Designing a nanobody against a carboxymuconolactone decarboxylase-like protein

The target is a bacterial carboxymuconolactone decarboxylase-like domain-containing protein: MANEEEDKRVRDYLDAMRKERGYLPASLAYAATKDIDFLEAYDKLYSASLSDGKAFPAKYRELVAAGILAFRGFDPAVYEHLKRALKLGATKQEALEAMEATIVAGGWPTLGAGLRALMRIEEEEKKEK

The starting nanobody, numbered sequentially rather than by an antibody scheme, is: QVQLVESGGGLVQPRGSLRLSCAASGFTSSIHQMSWYRQAPGKEREMVSTIRKNDGTTNYSDSVKGRFTISRDNAKNTVYLHMNSLKPEDTAVYYCNAALGMFEPWGQGTQVTVSS

Structure prediction before any mutation:
């Protein structure tokens, strides 16, 4: 009973991730099968930090996240968070300037990661996909 | 998974009123916040109003403060947007959105048209 209910939670979680993102990261699938409670707790923190705040809107919170990820050099995540910011109403100029703001503390490689993600988004829009 | 279904859009005259509904189903207990966004043709999508699930705290964009009210019915997992004093500038597709951790489900949208 409890194991069957937990298995359903895991399946539903992974199905939702696949449906929203179009893919399922192997590390998330592994974590879900081993500790779904941990992932659900992480999701609450994720929402509290990146959804619309009392003063700071989600579109700009996503840009802050993108800047941190750009410093880490993880291009796929930079791309995803910049796309979320744009879908939430950030402008391309705002996204560009947010990435530019990282250069003094983070160096050119940080800005470079942000620029590569913006270039990818622009190319995808030209293909109208 | 969470599914969001909007309803209540339509054509209305200036200074009129509408009530939009967004019904959520699925893993609704994990939702942190539900929101209304809108997008007019050729414009960026913009936040209209938010409501937090745990304490009901609301927030509004400046363009709608005093005219729109968001509310919730937790028993029905439904959020409402009461729109009063509608203006032609409010014409847009209105989308429901949920903050659900690494997920950000959106509804299909419902058209609101305020004739000039």
């Amino acid at each position: 009973m409890a194991n069957e209910e937990e298995d359903k939670r895991v399946r539903d979680y992974l199905d939702a991730m696949r449906k929203e993102r179009g893919y399922l990261p192997a590390s998330l699938a592994y974590a879900a099968t081993k500790d779904i409670d941990f992932l659900e707790a992480y999701d609450k923190l994720y929402s509290a930090s990146l959804s619309d705040g009392k003063a700071f809107p989600a579109k700009y919170r996503e840009l802050v996240a993108a800047g941190i990820l750009a410093f880490r050099g993880f291009d796929p995540a930079v791309y995803e968070h910049l796309k979320r910011a744009l879908k939430l109403g950030a402008t391309k100029q705002e996204a560009l300037e947010a990435m530019e703001a990282t250069i003094v503390a983070g160096g050119w490689p940080t800005l470079g990661a942000g620029l590569r993600a913006l270039m990818r988004i622009e190319e995808e829009e030209k293909k109208e996909k | 998974q969470v599914q969001l279904v909007e309803s209540g859009g339509g054509l209305v005259q200036p200074r009129g009123s509408l009530r939009l509904s967004c019904a959520a189903s699925g893993f609704t207990s994990s939702i942190h916040q539900m929101s209304w966004y809108r997008q007019a043709p050729g414009k960026e999508r913009e936040m209209v109003s938010t409501i937090r699930k745990n304490d009901g705290t609301t927030n509004y964009s400046d363009s709608v403060k005093g005219r729109f009210t968001i509310s919730r019915d937790n028993a029905k997992n439904t959020v409402y947007l009461h729109m009063n004093s509608l203006k032609p500038e409010d014409t847009a597709v209105y989308y429901c959105n949920a903050a659900l951790g690494m997920f950000e489900p959106w509804g299909q949208g419902t058209q609101v048209t305020v004739s000039s």

All structures and binding outcomes here are computer predictions rather than measurements.

Q: The claim is that the G101P candidate is a better predicted binder than the incumbent, the best design so far, which for now is the starting nanobody. Agree or disagree?

A: Disagree; it is predicted to bind far worse. The binder's Gly101, in the CDR3 loop, makes a backbone hydrogen bond to the target's Ser47. With proline there, no reliable complex emerges. Glycine is tiny and flexible, so proline's ring may crowd the site or forbid the backbone shape it needs.

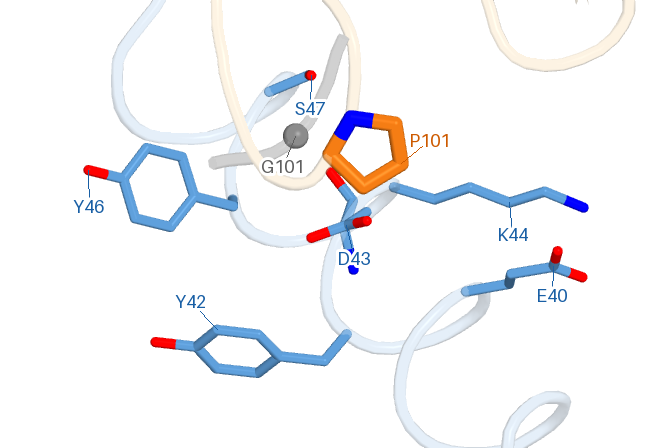
G101P is laid onto the earlier design's pose near the target's Asp43, Tyr46 and Ser47, with the old side chain gray, the new one orange and target residues blue. Dashes in these pictures mark polar contacts in a single prediction; the text goes by what most predictions agree on, which may be fewer bonds.

Q: Tell me if S30R compromises predicted binding.

A: It doesn't; the modelled binding strengthens. Ser30, in the binder's CDR1, has no consistent contact, whereas arginine reaches the target's Glu40 and packs against it. A long, positive side chain plausibly suits this acidic spot, though no salt bridge appears. The S30R candidate becomes the incumbent.

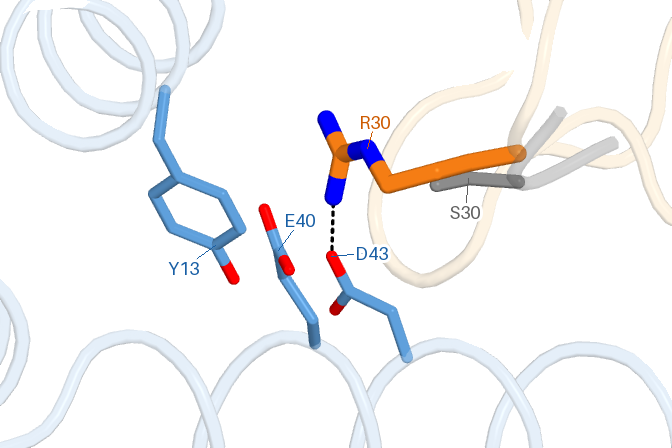
S30R is shown with the target's Tyr13, Glu40 and Asp43.

Q: Is F103L expected to be harmful or helpful to the complex?

A: Neither; it is predicted to be roughly neutral. The binder's Phe103, in CDR3, rests against the target's Tyr13, Ala16, Met17 and Glu20. Leucine loses Tyr13 but keeps the others, which suggests that a smaller hydrophobic side chain covers this helical patch adequately. The incumbent keeps phenylalanine.

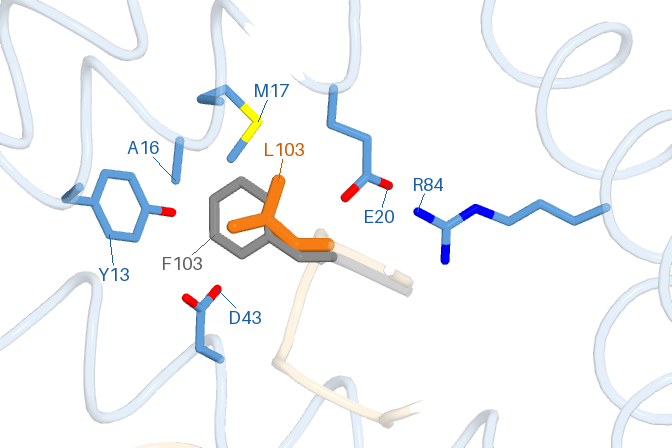
F103L is shown with the target's Tyr13, Ala16, Met17 and Glu20.

Q: True or false: R30Y strengthens predicted binding to the target.

A: False; the computed binding gets weaker. Tyrosine still packs against the target's Glu40 and even hydrogen-bonds to it. Elsewhere, the binder's Gln1 gains contact with the target's Ala16, while its Met102 loses the target's Met17. A stiff ring may nudge CDR3 out of position, at a cost the new hydrogen bond cannot repay. Arg30 stays.

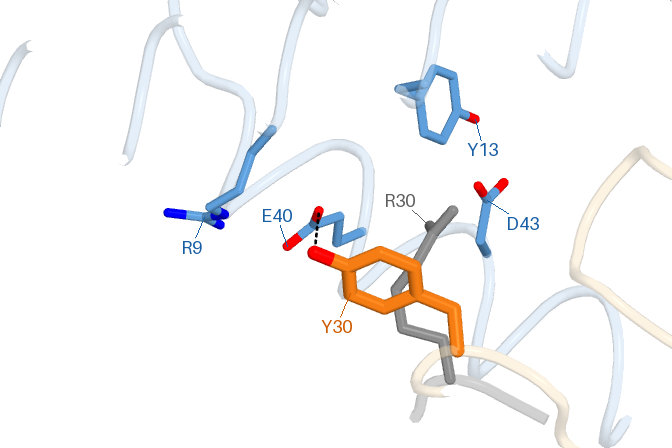
R30Y is shown with the target's Arg9, Tyr13, Glu40 and Asp43.

Q: Does F103K impair the nanobody's predicted binding?

A: Yes, it is predicted to be severely impaired. Lysine keeps phenylalanine's contacts with the target's Tyr13, Ala16 and Met17, loses Glu20 and forms a salt bridge with Asp43. However, the binder's Met102 loses its backbone hydrogen bond to the target's Arg84, and its Arg30 ends up near the target's like-charged Arg9. Since leucine is tolerated here, the likely trouble is putting a charge in a largely hydrophobic site. Phe103 stays.

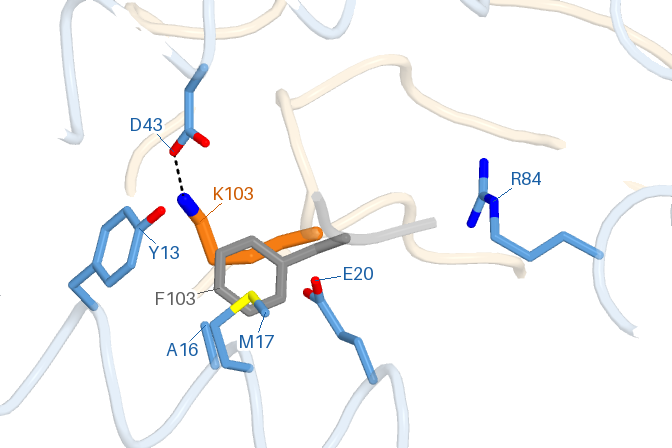
F103K is shown with the target's Tyr13, Met17, Asp43 and Arg84.

Q: The claim is that the R30F candidate is a better predicted binder than the incumbent. Agree or disagree?

A: Disagree; it is expected to bind worse. Phenylalanine keeps arginine's packing against the target's Glu40 and adds Lys44. The binder's Gln1 picks up the target's Lys19, but its Met102 loses a backbone hydrogen bond to the target's Asp43, and its Glu104 approaches the target's like-charged Glu62. As with tyrosine, a ring here seems to unsettle CDR3. The mutation is dropped.

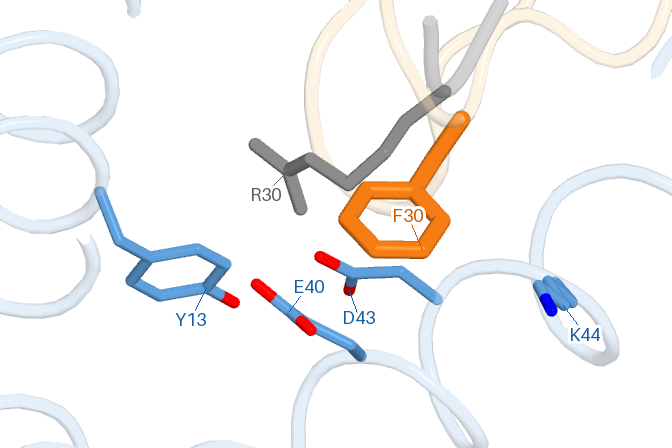
R30F is shown with the target's Glu40, Asp43 and Lys44.

Q: Tell me if N59Y together with L100E compromises predicted binding.

A: Yes, the modelled binding is badly compromised. In the incumbent, Asn59 of CDR2 hydrogen-bonds to the backbone of the target's Gly53 and Lys54, while Leu100 of CDR3 only grazes the target's Ser47. The candidate has no dependable docked structure. Tyrosine may break those bonds, or a charged glutamate may disturb CDR3, but the two effects cannot be separated. Neither mutation is kept.

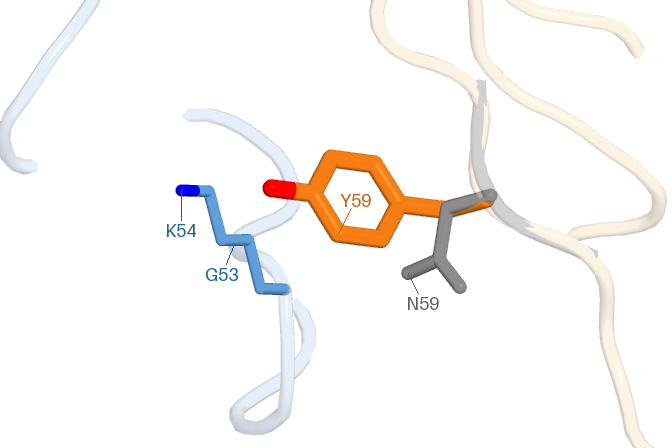
N59Y is laid onto the earlier design's pose beside the target's Gly53 and Lys54.

Q: Is G101K expected to be harmful or helpful to the complex?

A: Very harmful, by prediction. Glycine's backbone bond to the target's Ser47 again gives way to a complex that cannot be placed with confidence. Rigid proline and flexible lysine both fare badly, which suggests that the position has little room for a side chain or needs a bend that glycine adopts most easily. Gly101 stays.

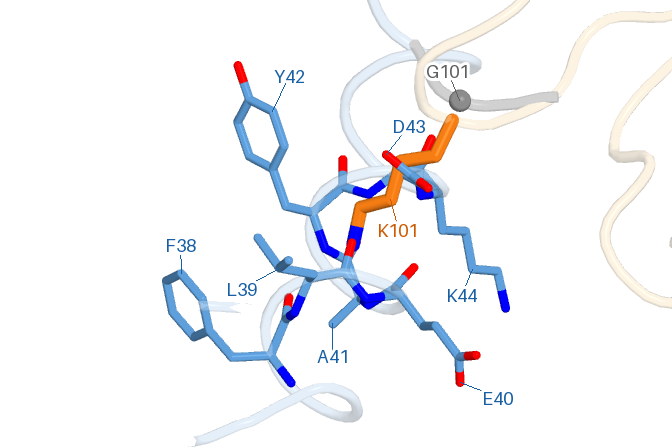
G101K is laid onto the earlier design's pose near the target's Glu40, Tyr42, Asp43 and Lys44.

Q: True or false: M102W strengthens predicted binding to the target.

A: False; the computed binding gets far weaker. The binder's Met102 nestles among the target's Tyr13, Met17, Leu28, Tyr42 and Tyr46, while its backbone hydrogen-bonds to Asp43 and Arg84. With tryptophan, no convincing arrangement is found. A pocket that accepts slender, bendable methionine probably cannot take a rigid double ring. Met102 stays.

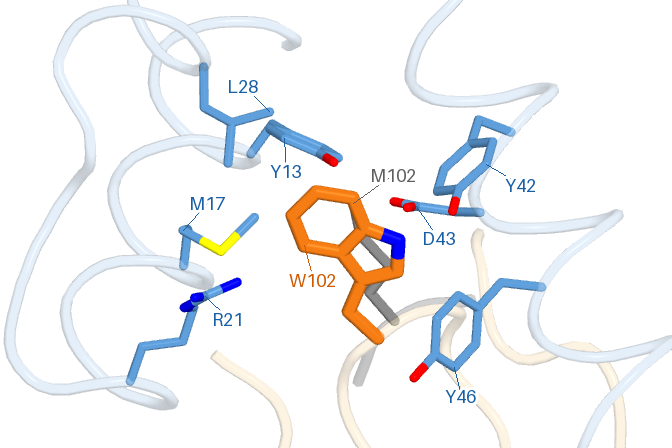
M102W is shown with the target's Tyr13, Met17, Leu28, Tyr42 and Tyr46.

Q: Does H32Y impair the nanobody's predicted binding?

A: No, it improves the predicted binding. Histidine and tyrosine at this CDR1 position both lie against the target's Ser47 and Ala48, so the contacts alone do not explain the gain. The larger ring may simply cover these small residues better. The new incumbent carries S30R and H32Y.

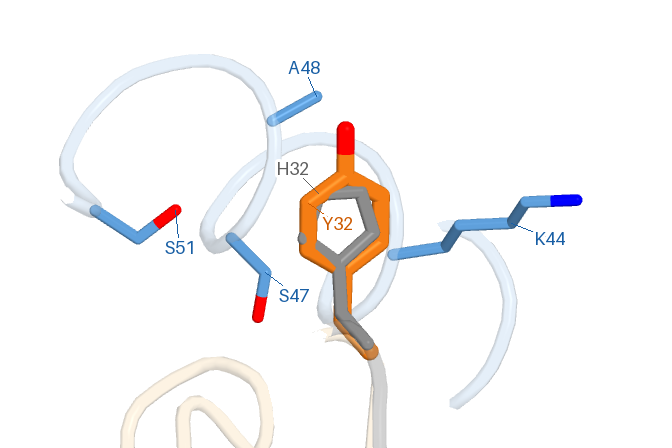
H32Y is shown with the target's Lys44, Ser47, Ala48 and Ser51.

Q: The claim is that the A99G candidate is a better predicted binder than the incumbent. Agree or disagree?

A: Disagree; it is predicted to bind far worse. At this CDR3 position, alanine and glycine alike only brush the target's Ser47 and Ser51, so the contacts offer no explanation. Removing the methyl group may loosen the loop that presents the binder's Gly101, Met102 and Phe103. Ala99 stays.

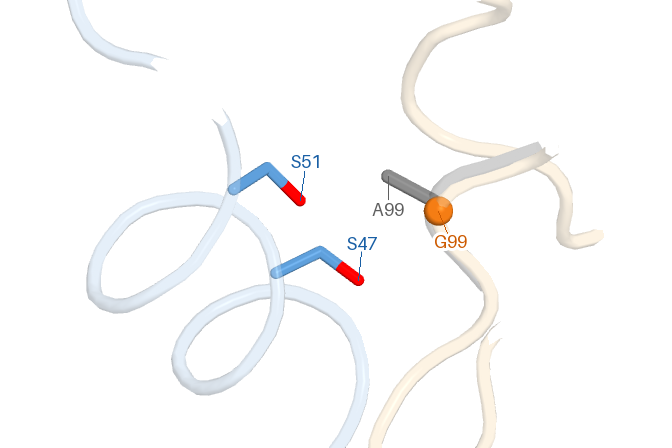
A99G is shown with the target's Ser47 and Ser51.

Q: Tell me if L100P compromises predicted binding.

A: Yes, the modelled binding suffers greatly. Proline, like leucine, makes only glancing contact with the target's Ser47. The changes lie next door: the binder's Ala99 gains a backbone hydrogen bond to that serine, and its Met102 loses the one to the target's Arg84. Leucine may help maintain a loop shape that proline distorts. Leu100 stays.

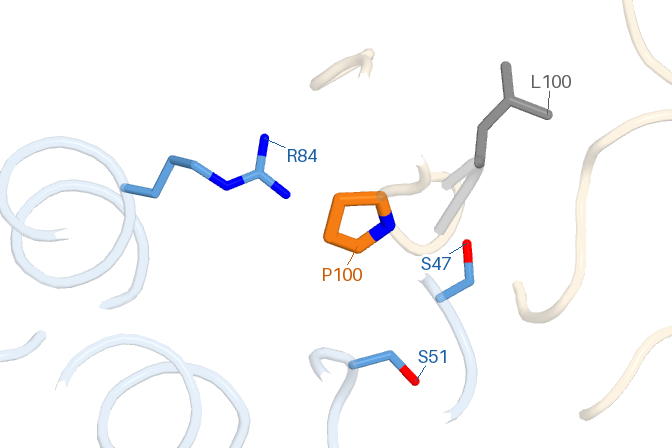
L100P is shown with the old binder laid onto the new pose, near the target's Ser47, Ser51 and Arg84.

Q: Is Q33Y together with S35Q expected to be harmful or helpful to the complex?

A: Very harmful, in the prediction. Both positions are in CDR1. Tyr33 keeps glutamine's hydrogen bond to the backbone of the target's Asp52 and adds packing against Ser51 and Asp52. Gln35 hydrogen-bonds to that aspartate, which serine scarcely reaches, and the binder's Arg52 gains a bond to its backbone.

In exchange, the binder's Tyr37 loses its hydrogen bond to the target's Asp52, its Thr50 loses packing there, and its Asn59 loses the bond to the target's Gly53. The added bulk seems to displace a well-fitted network, though neither mutation can be blamed alone. Both are dropped.

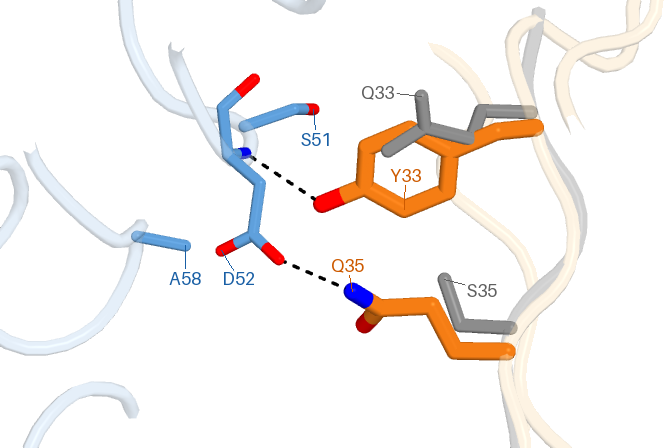
Q33Y and S35Q are shown with the target's Ser51, Asp52 and Ala58.

Q: True or false: T57Y together with E104L strengthens predicted binding to the target.

A: True, the computed binding improves. Thr57, in CDR2, has no lasting contact, whereas tyrosine packs against the target's Lys54. In CDR3, Leu104 keeps glutamate's backbone hydrogen bond to the target's Glu20 and adds packing against Arg84 and Leu88. Glu104 forms a salt bridge with that arginine in the starting design but no longer does so in the incumbent, so there may be little to lose.

The binder's Met102 also regains the target's Tyr13, while its Arg45 and Arg52 come near the target's like-charged Lys87 and Lys54, respectively. The added packing plausibly outweighs any repulsion, but the credit belongs to the pair. Both mutations join S30R and H32Y in the new incumbent.

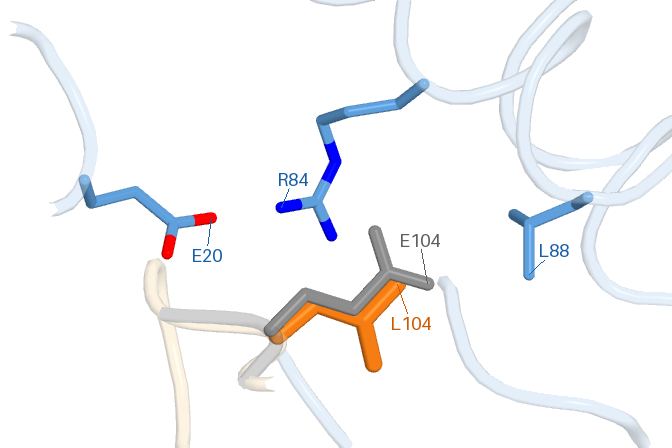
E104L is shown with the target's Glu20, Arg84 and Leu88.

Q: Does Y32F together with P105T impair the nanobody's predicted binding?

A: Yes, it is predicted to be impaired. Phe32 lies against the target's Ser47 and Ala48 just as tyrosine does, and Thr105 gives up proline's faint contact with the target's Glu20. These small differences explain little. The loss of tyrosine's hydroxyl or of proline's stiffness at the end of CDR3 could be responsible. Neither mutation is kept.

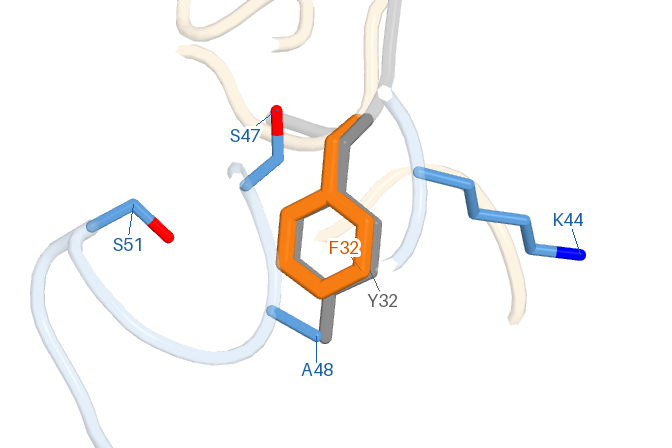
Y32F is shown with the target's Lys44, Ser47, Ala48 and Ser51.

Q: The claim is that the R30T candidate is a better predicted binder than the incumbent. Agree or disagree?

A: Disagree; it is predicted to be about equal. Arg30 now packs against the target's Glu40 and hydrogen-bonds to its backbone, while threonine makes no regular contact. The binder's Asn59 also loses its bond to the backbone of the target's Lys54. Despite its earlier gain over serine, arginine therefore looks dispensable in this design, perhaps because the mutations added since then support the interface. The incumbent keeps Arg30.

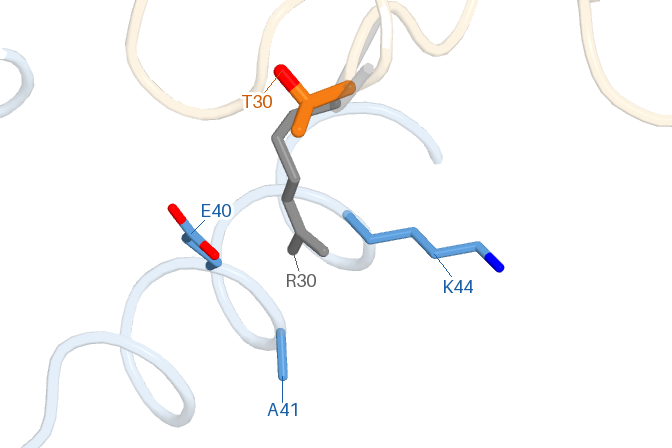
R30T is shown with the target's Glu40, Ala41 and Lys44.

Q: Tell me if N54E compromises predicted binding.

A: No, the modelled binding is intact and essentially unchanged. The binder's Asn54, in CDR2, has no persistent contact, and glutamate forms a salt bridge with the target's Lys44. A charge pair at the rim of an interface competes with water, which may be why it adds nothing. Asn54 stays.

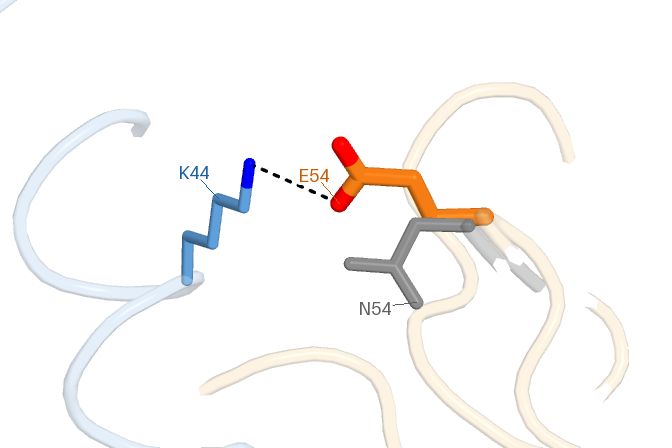
N54E is shown with the target's Lys44.

The best design overall carries S30R, H32Y, T57Y and E104L. It has a confidently modelled interface and is predicted to bind far better than the starting nanobody.

Its sequence is: QVQLVESGGGLVQPRGSLRLSCAASGFTSRIYQMSWYRQAPGKEREMVSTIRKNDGYTNYSDSVKGRFTISRDNAKNTVYLHMNSLKPEDTAVYYCNAALGMFLPWGQGTQVTVSS

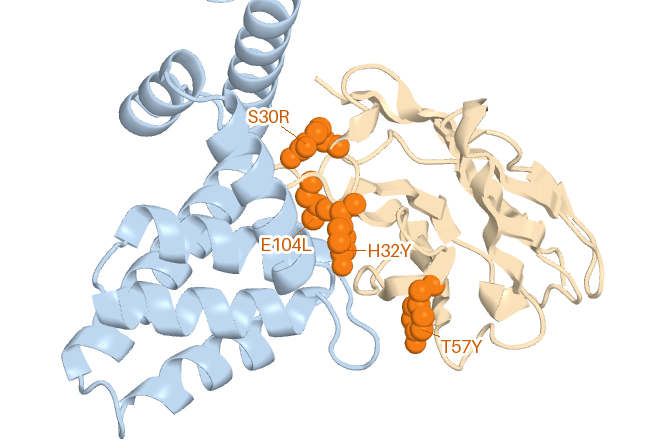
The whole final complex is shown with the target pale blue, the binder pale orange and the side chains that differ from the start as orange spheres.

Q: What do the predictions favor in a binder for this target?

A: They favor a closely fitted CDR3. The binder's Gly101 bonds to the target's Ser47, its slender Met102 fills the pocket lined by the target's Tyr13, Met17, Leu28, Tyr42 and Tyr46, and a hydrophobic Phe103 or Leu103 covers the target's Ala16 and Met17. The binder's Ala99 and Leu100 are best left alone despite their light contact.

The predictions also favor keeping the binder's Gln33, Ser35, Tyr37, Thr50 and Asn59 around the target's loop from Asp52 to Lys54. Tyrosine suits binder position 32, over the target's Ser47 and Ala48. The binder's Tyr57 and Leu104 are favored as a pair, the first against the target's Lys54 and the second against its Arg84 and Leu88. Binder position 30 accepts arginine or, in the final design, threonine.

They disfavor aromatic rings at binder position 30, glycine at 99, proline at 100, proline or lysine at 101, tryptophan at 102, lysine at 103, and enlarging 33 and 35 together. A new hydrogen bond or salt bridge is not enough to improve predicted binding, especially when it comes at the expense of the existing fit.